Target, an XRE family transcriptional regulator: MFNIQLKEVHIGQEIDKRREELNMSKSEFGRLIGVPQQHVNRIFEKASIDTAKLIKISRVLDFNFFSLYCDIPNNVYAYMAAVALGDGNAMNNIGDAALASIIEQQKLKIEGMEESKTLLIDQINGLKDQISQLKSQLDDKNELINIYKQRVNQ

Starting minibinder: SRRRRRRIRALLLEASIPYFKIMMRGPTRREVEELAESYARIAAEVRESGDERYARIVQRQARGLLKLAERVGSPEAVEKLERILRSFQ

Structure prediction before any mutation:
């Protein structure tokens, strides 16, 4: 059985937040809903607005603001996902099992990435050792060259 | 292989949760672009697997996401989703 919770919503704040998510100016928003720009902030200050206005704003901002009042938990969306994948027994436990399967796969991915990181660090350290050895060899050869230069000048 | 199919299923479940959320609430450009990227990876794995059922699911969800990409005005997401759909033809 799914547990759908009703929430208190400061609708003006949520409208303003969605407008910002779309990178829409207050001027453009006011134009689209038929409100002068100087009156737009009044909408954002309201904790509630009438449903007809909320429908219009929902269409303009491409967001179902009515959904904010009814909090749908993630195991419901996981159930919808399991049904879409053709899981014939997608009951309330399957939604939770689908989330657990996702979490387990992410844990395995993180473990694999940590192993790859360790291997790369080992490779870096090996290359650092090779560079140090090559620098030592170069220093030795340069010293020999300087010895030969001194012999020739004599 | 059995391990590949299990991984693809988990990837599809993981992506389907935000997919259904934005279908019910509304998308931002960022959300659509992130999902398009996820579906590109999933589509590549499904094509390599040869699983026709997952191929149909990915195509159906990519078509839905393409409509959202057009609505949010993301040419990058549109191009990516069209490429995904062409890859199954």
């Amino acid at each position: 059985m799914f547990n759908i919770q009703l929430k208190e919503v400061h609708i003006g704040q949520e409208i303003d937040k969605r407008r910002e998510e779309l990178n829409m100016s207050k001027s453009e928003f006011g134009r689209l809903i038929g409100v002068p720009q100087q009156h737009v902030n009044r909408i954002f200050e309201k904790a509630s607005i009438d449903t007809a206005k909320l429908i219009k704003i929902s269409r303009v901002l491409d967001f179902n603001f009515f959904s904010l009042y009814c909090d749908i938990p993630n195991n419901v969306y996981a159930y919808m996902a399991a049904v879409a994948l053709g899981d014939g027994n997608a009951m309330n436990n399957i939604g939770d099992a689908a989330l657990a399967s996702i979490i387990e796969q992410q844990k395995l991915k993180i473990e694999g990435m940590e192993e790859s990181k360790t291997l790369l660090i080992d490779q870096i350290n090996g290359l650092k050792d090779q560079i140090s050895q090559l620098k030592s060899q170069l220093d030795d050869k340069n010293e020999l060259i300087n010895i030969y230069k001194q012999r020739v000048n004599q | 292989s059995r391990r590949r199919r299990r991984r693809i299923r988990a990837l599809l479940l993981e992506a389907s949760i935000p997919y259904f959320k934005i279908m019910m609430r509304g998308p931002t450009r960022r959300e659509v672009e992130e999902l398009a990227e996820s579906y590109a990876r999933i589509a590549a794995e499904v094509r390599e697997s040869g699983d026709e059922r997952y191929a149909r699911i990915v195509q159906r969800q990519a078509r839905g996401l393409l409509k959202l990409a057009e609505r949010v005005g993301s040419p990058e997401a549109v191009e990516k989703l069209e490429r995904i759909l062409r890859s199954f033809q």

All structures and effects on binding described here were computed, not measured.

## Variant 1: I17Q+R53H

The I17Q+R53H variant was predicted to bind about as tightly as the starting design, which remained the current lead. Q17 in helix 1 still lay against target Y77 and A78, and H53 in helix 3 kept the hydrogen bond to the target's L85 backbone. These preserved contacts may explain the tolerance.

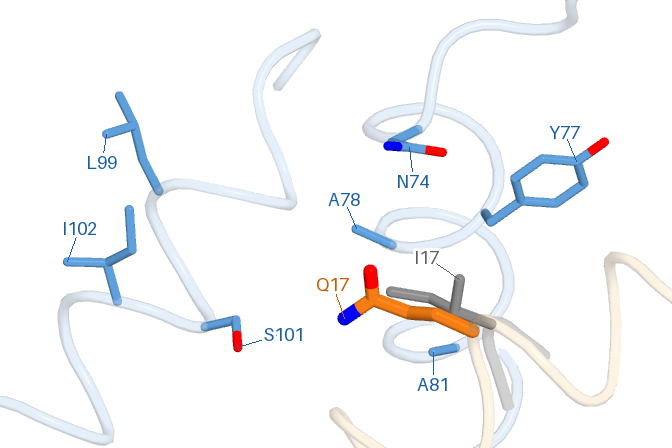
I17Q near target Y77 and A78, with the old side chain gray, the new one orange and target residues blue. Each close-up shows one of several predicted models, with close polar atoms joined by dashes; some don't hold up in repeat predictions, and the text doesn't count them.

## Variant 2: M24P+G26E

M24P+G26E greatly weakened predicted binding, and the binder could not be placed reliably. Its M24 had rested on target Y77, while loop residue G26 had grazed target R18, D62 and F63. Proline may have distorted helix 1, or the loop may have needed glycine's flexibility.

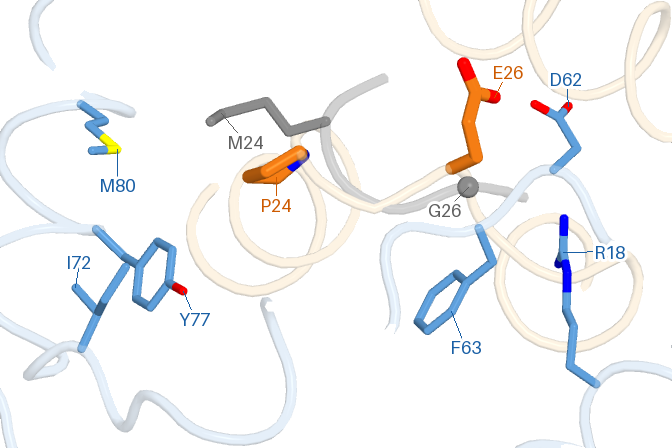
M24P and G26E near target R18, D62 and Y77.

## Variant 3: M24W+V72I

With M24W+V72I, the binder was predicted to bind more tightly and became the current lead. W24 traded methionine's contact with target Y77 for packing against target I72, and its backbone hydrogen-bonded to target N64. The binder's own I72 brushed target R18 and L22, where valine had made no steady contact. Either larger side chain could have improved the fit.

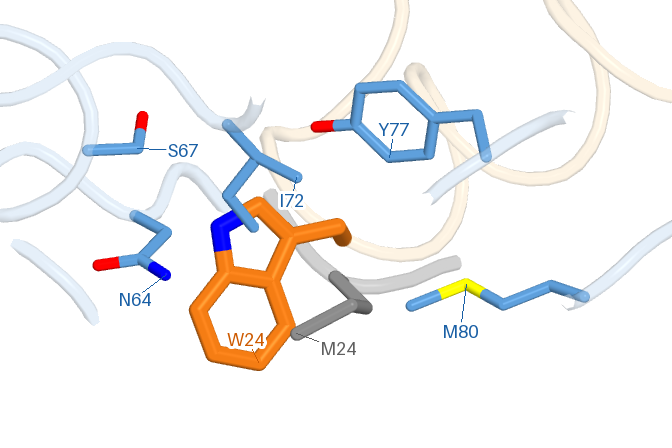
M24W near target N64, I72 and Y77.

## Variant 4: R7K+R53W

The R7K+R53W variant was modelled as binding far less tightly than the current lead. Position 7 had no lasting contact before or after, and W53 kept the bond to the target's L85 backbone. The binder shifted and its A10 left target Q105, but the local contacts do not explain why.

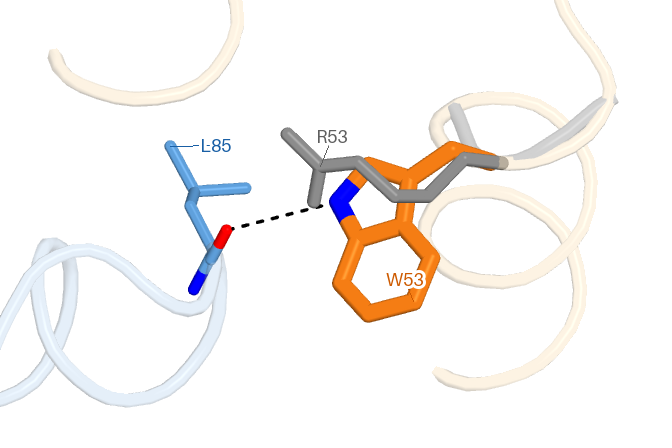
R53W near target L85, with the old binder laid onto the new pose.

## Variant 5: W24G+R25P

W24G+R25P sharply weakened computed binding and left no dependable pose. Both original residues had bonded to target N64 through their backbones, while packing against target I72 and F63. Glycine removes a side chain and proline a backbone hydrogen-bond donor, so the pair probably undid this end of helix 1.

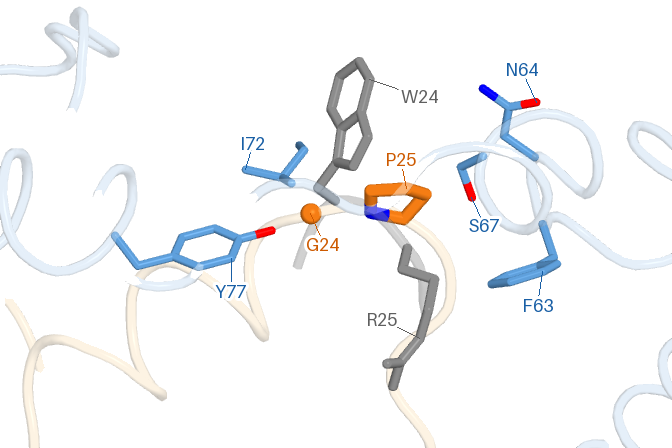
W24G and R25P near target F63, N64 and I72.

## Variant 6: L13F+R29Q

With L13F+R29Q, the binder was expected to bind less tightly. F13 stayed on target A81, A82 and L85 but exchanged target A98 and I102 for A78 and S101. In helix 2, Q29 only skimmed target E21, to which arginine had hydrogen-bonded. Binder W24 also lost its bond to target N64, so missing hydrogen bonds may account for the decline.

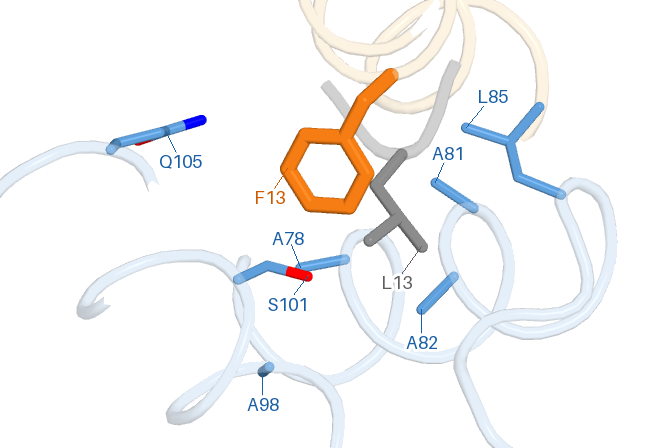
L13F near target A78, A81, A82 and L85.

## Variant 7: E14M+P27L

The E14M+P27L variant bound far less tightly than the current lead in the prediction, with no clear placement. Binder E14 had leaned on target I102, and the P27 backbone had bonded to target R18. Leucine may have crowded the loop, though its effect cannot be separated from methionine's.

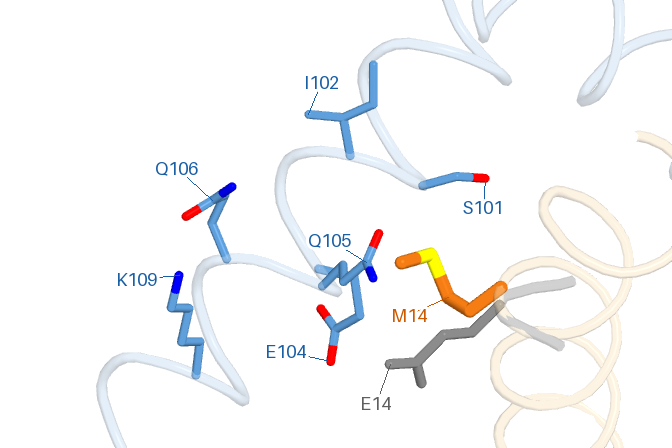
E14M near target I102 and Q106.

## Variant 8: R9T+R29D

R9T+R29D severely weakened modelled binding and left the binder's position uncertain. Its R9 had formed a salt bridge with target D87, and its R29 had hydrogen-bonded to target E21. Removing positive charge near both acids, while adding a negative one, probably spoiled the electrostatic match.

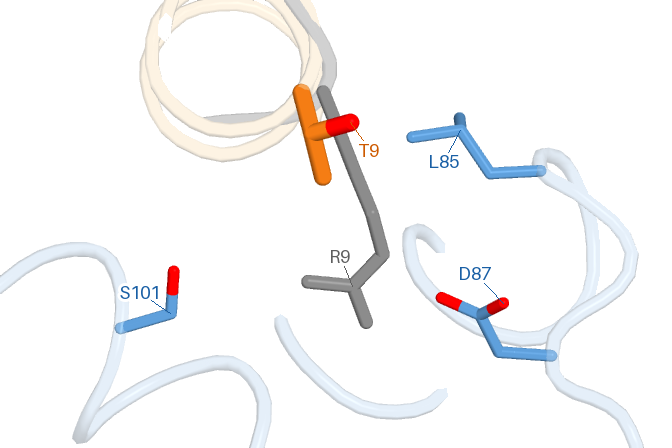
R9T near target L85 and D87, with the variant laid onto the earlier design's pose.

## Variant 9: P27A+L68K

With P27A+L68K, the binder was predicted to bind far more tightly, and both changes joined the current lead. A27 preserved the backbone bond to target R18. In helix 3, K68 formed a salt bridge with target D62, where leucine had made no steady contact. Binder R71 gave up its own bridge, instead lying against D62 and bonding to the target's V60 backbone. The new charge pair plausibly helped, but so might a less rigid loop.

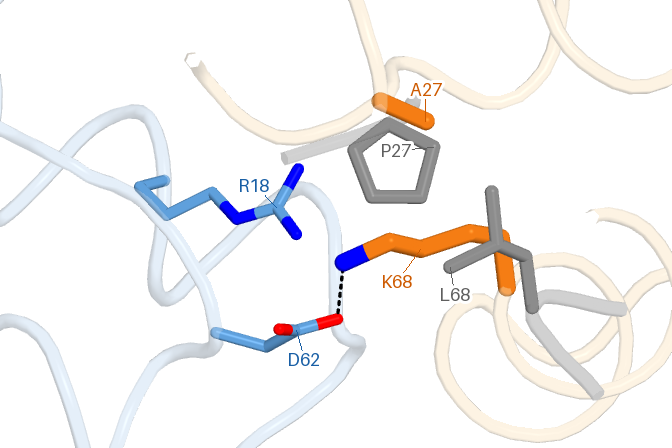
P27A and L68K near target R18 and D62.

## Variant 10: R6E+L13F

The R6E+L13F variant was computed to bind about as tightly as the current lead and was not kept. Neither residue at position 6 engaged the target steadily. F13 retained target A81, A82 and L85, swapping A97 for A78. This patch apparently accepts phenylalanine, which casts suspicion on R29Q in variant 6, although the backgrounds differed.

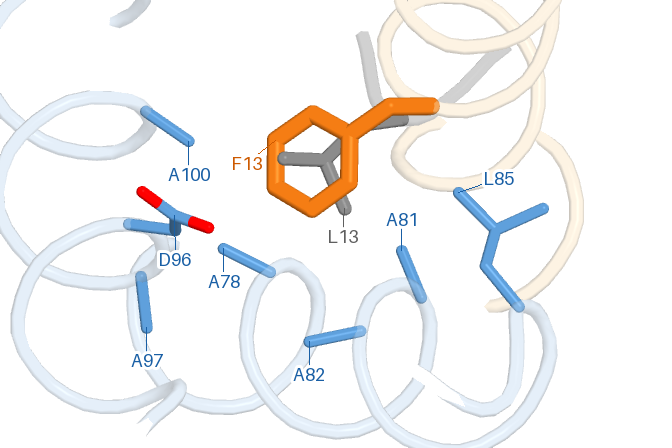
L13F near target A81, L85 and A97.

## Variant 11: R25W+R53W

R25W+R53W weakened predicted binding. W25 kept the backbone bond to target N64 and gained contacts including target I72 and Y77, but left F63. W53 added packing against target L85 and G86. These additions did not pay off, perhaps because binder W24 lost its bond to target N64, or because two positive charges disappeared.

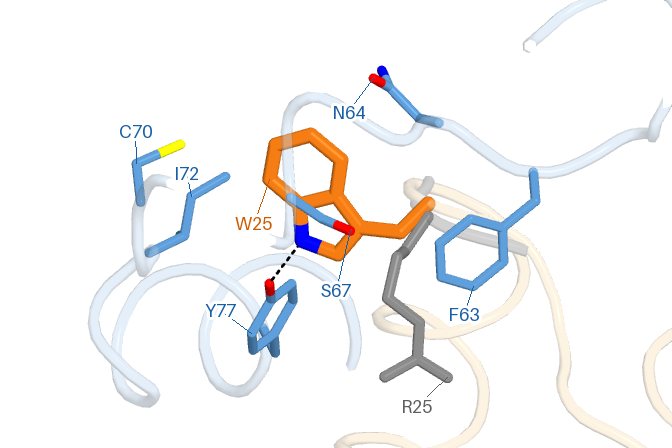
R25W near target F63, N64, I72 and Y77.

## Variant 12: E14P+I17E

With E14P+I17E, the modelled binder held the target less tightly. Position 14 had no stable contact either way, and E17 sat on target Y77 and A78 as isoleucine had. The contacts reveal little, but proline within helix 1 or a charge against this largely nonpolar surface could be costly.

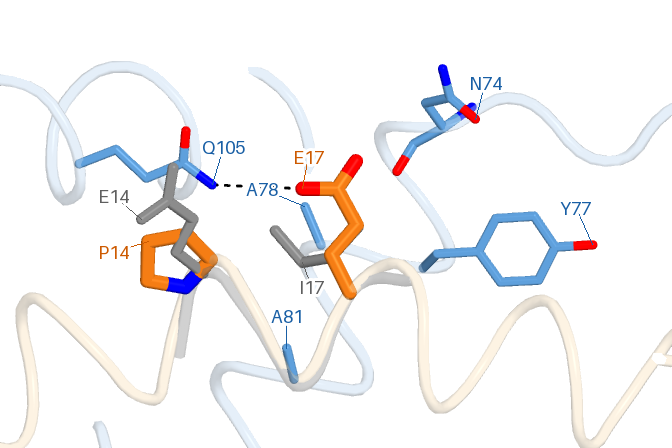
E14P and I17E with target Y77, A78 and Q105, the old binder laid onto the new pose.

## Variant 13: L11I+E14Q

The L11I+E14Q variant roughly matched the current lead in predicted binding and was set aside. Position 11 still lacked a consistent partner, while Q14 reached target I103, which glutamate had not. That extra contact seemingly added little.

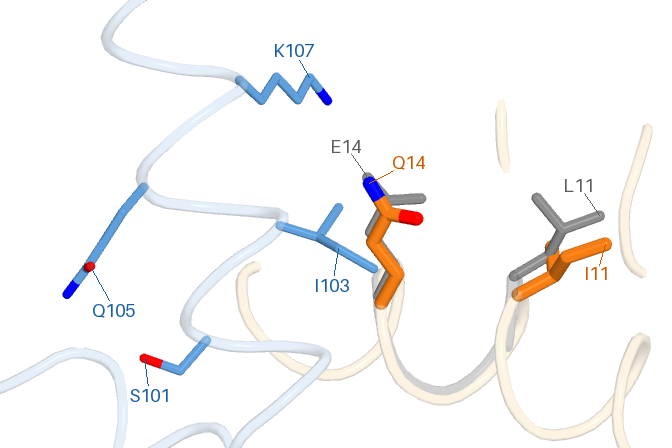
L11I and E14Q with target I103 and Q105.

## Variant 14: R9L+A27D

R9L+A27D greatly weakened computed binding. L9 met target A97 in place of the salt bridge to target D87. Binder D27 kept the backbone bond to target R18 and added a salt bridge there, but sat near the like charge of target D62. The pose shifted, with binder L12 leaving target L85 and binder L13 leaving target A81 and A82. The lost bridge, the repulsion or both may be responsible.

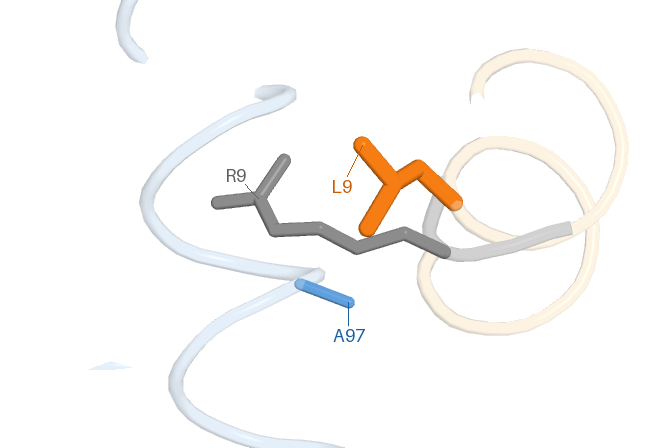
R9L near target A97, with the old binder laid onto the new pose.

## Variant 15: R25E+R71N

With R25E+R71N, the binder was expected to bind about as tightly, so the current lead stood. E25 left target F63 but kept the backbone bond to target N64 and hydrogen-bonded to Y77. Binder N71 replaced the bond to target V60 with one to D62. The new bonds may have offset the losses.

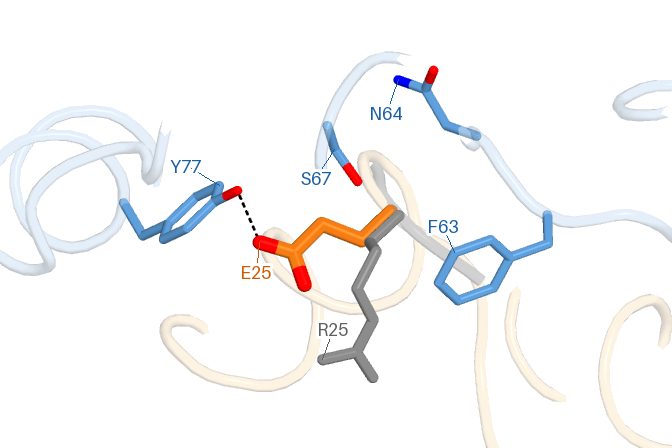
R25E near target F63, N64 and Y77.

## What the predictions favor

The best design was variant 9, carrying M24W+P27A+L68K+V72I. It had a confidently modelled interface and was predicted to bind far more tightly than the start.

Final sequence: SRRRRRRIRALLLEASIPYFKIMWRGATRREVEELAESYARIAAEVRESGDERYARIVQRQARGLLKKAERIGSPEAVEKLERILRSFQ

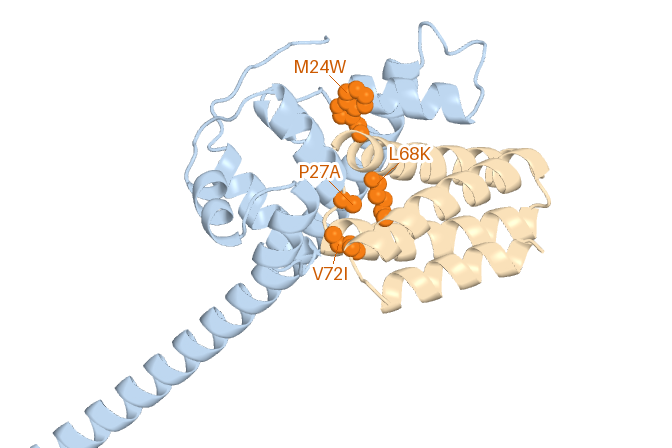
The final complex, with the target pale blue, the binder pale orange and changed side chains as orange spheres.

The predictions favor an unbroken helix 1 that lays nonpolar L12, L13, I17 and F20 along the target's Y77 to L85 stretch, with phenylalanine tolerated at 13 and glutamine at 17. They also favor backbone bonds from binder positions 24 and 25 to target N64, and from 27 to target R18. Tryptophan at 24 with isoleucine at 72 helped, as did alanine at 27 with lysine at 68, though each gain belongs to the pair.

Around this core, the favored binder meets target acids with basic residues: R9 at target D87, R29 near target E21 and K68 at target D62. Binder positions 25, 53 and 71 accepted certain other polar side chains. Changes to avoid, each seen only alongside another, are proline in helix 1, tryptophan at 53, leucine or aspartate at 27, and loss of arginine at 9 or 29.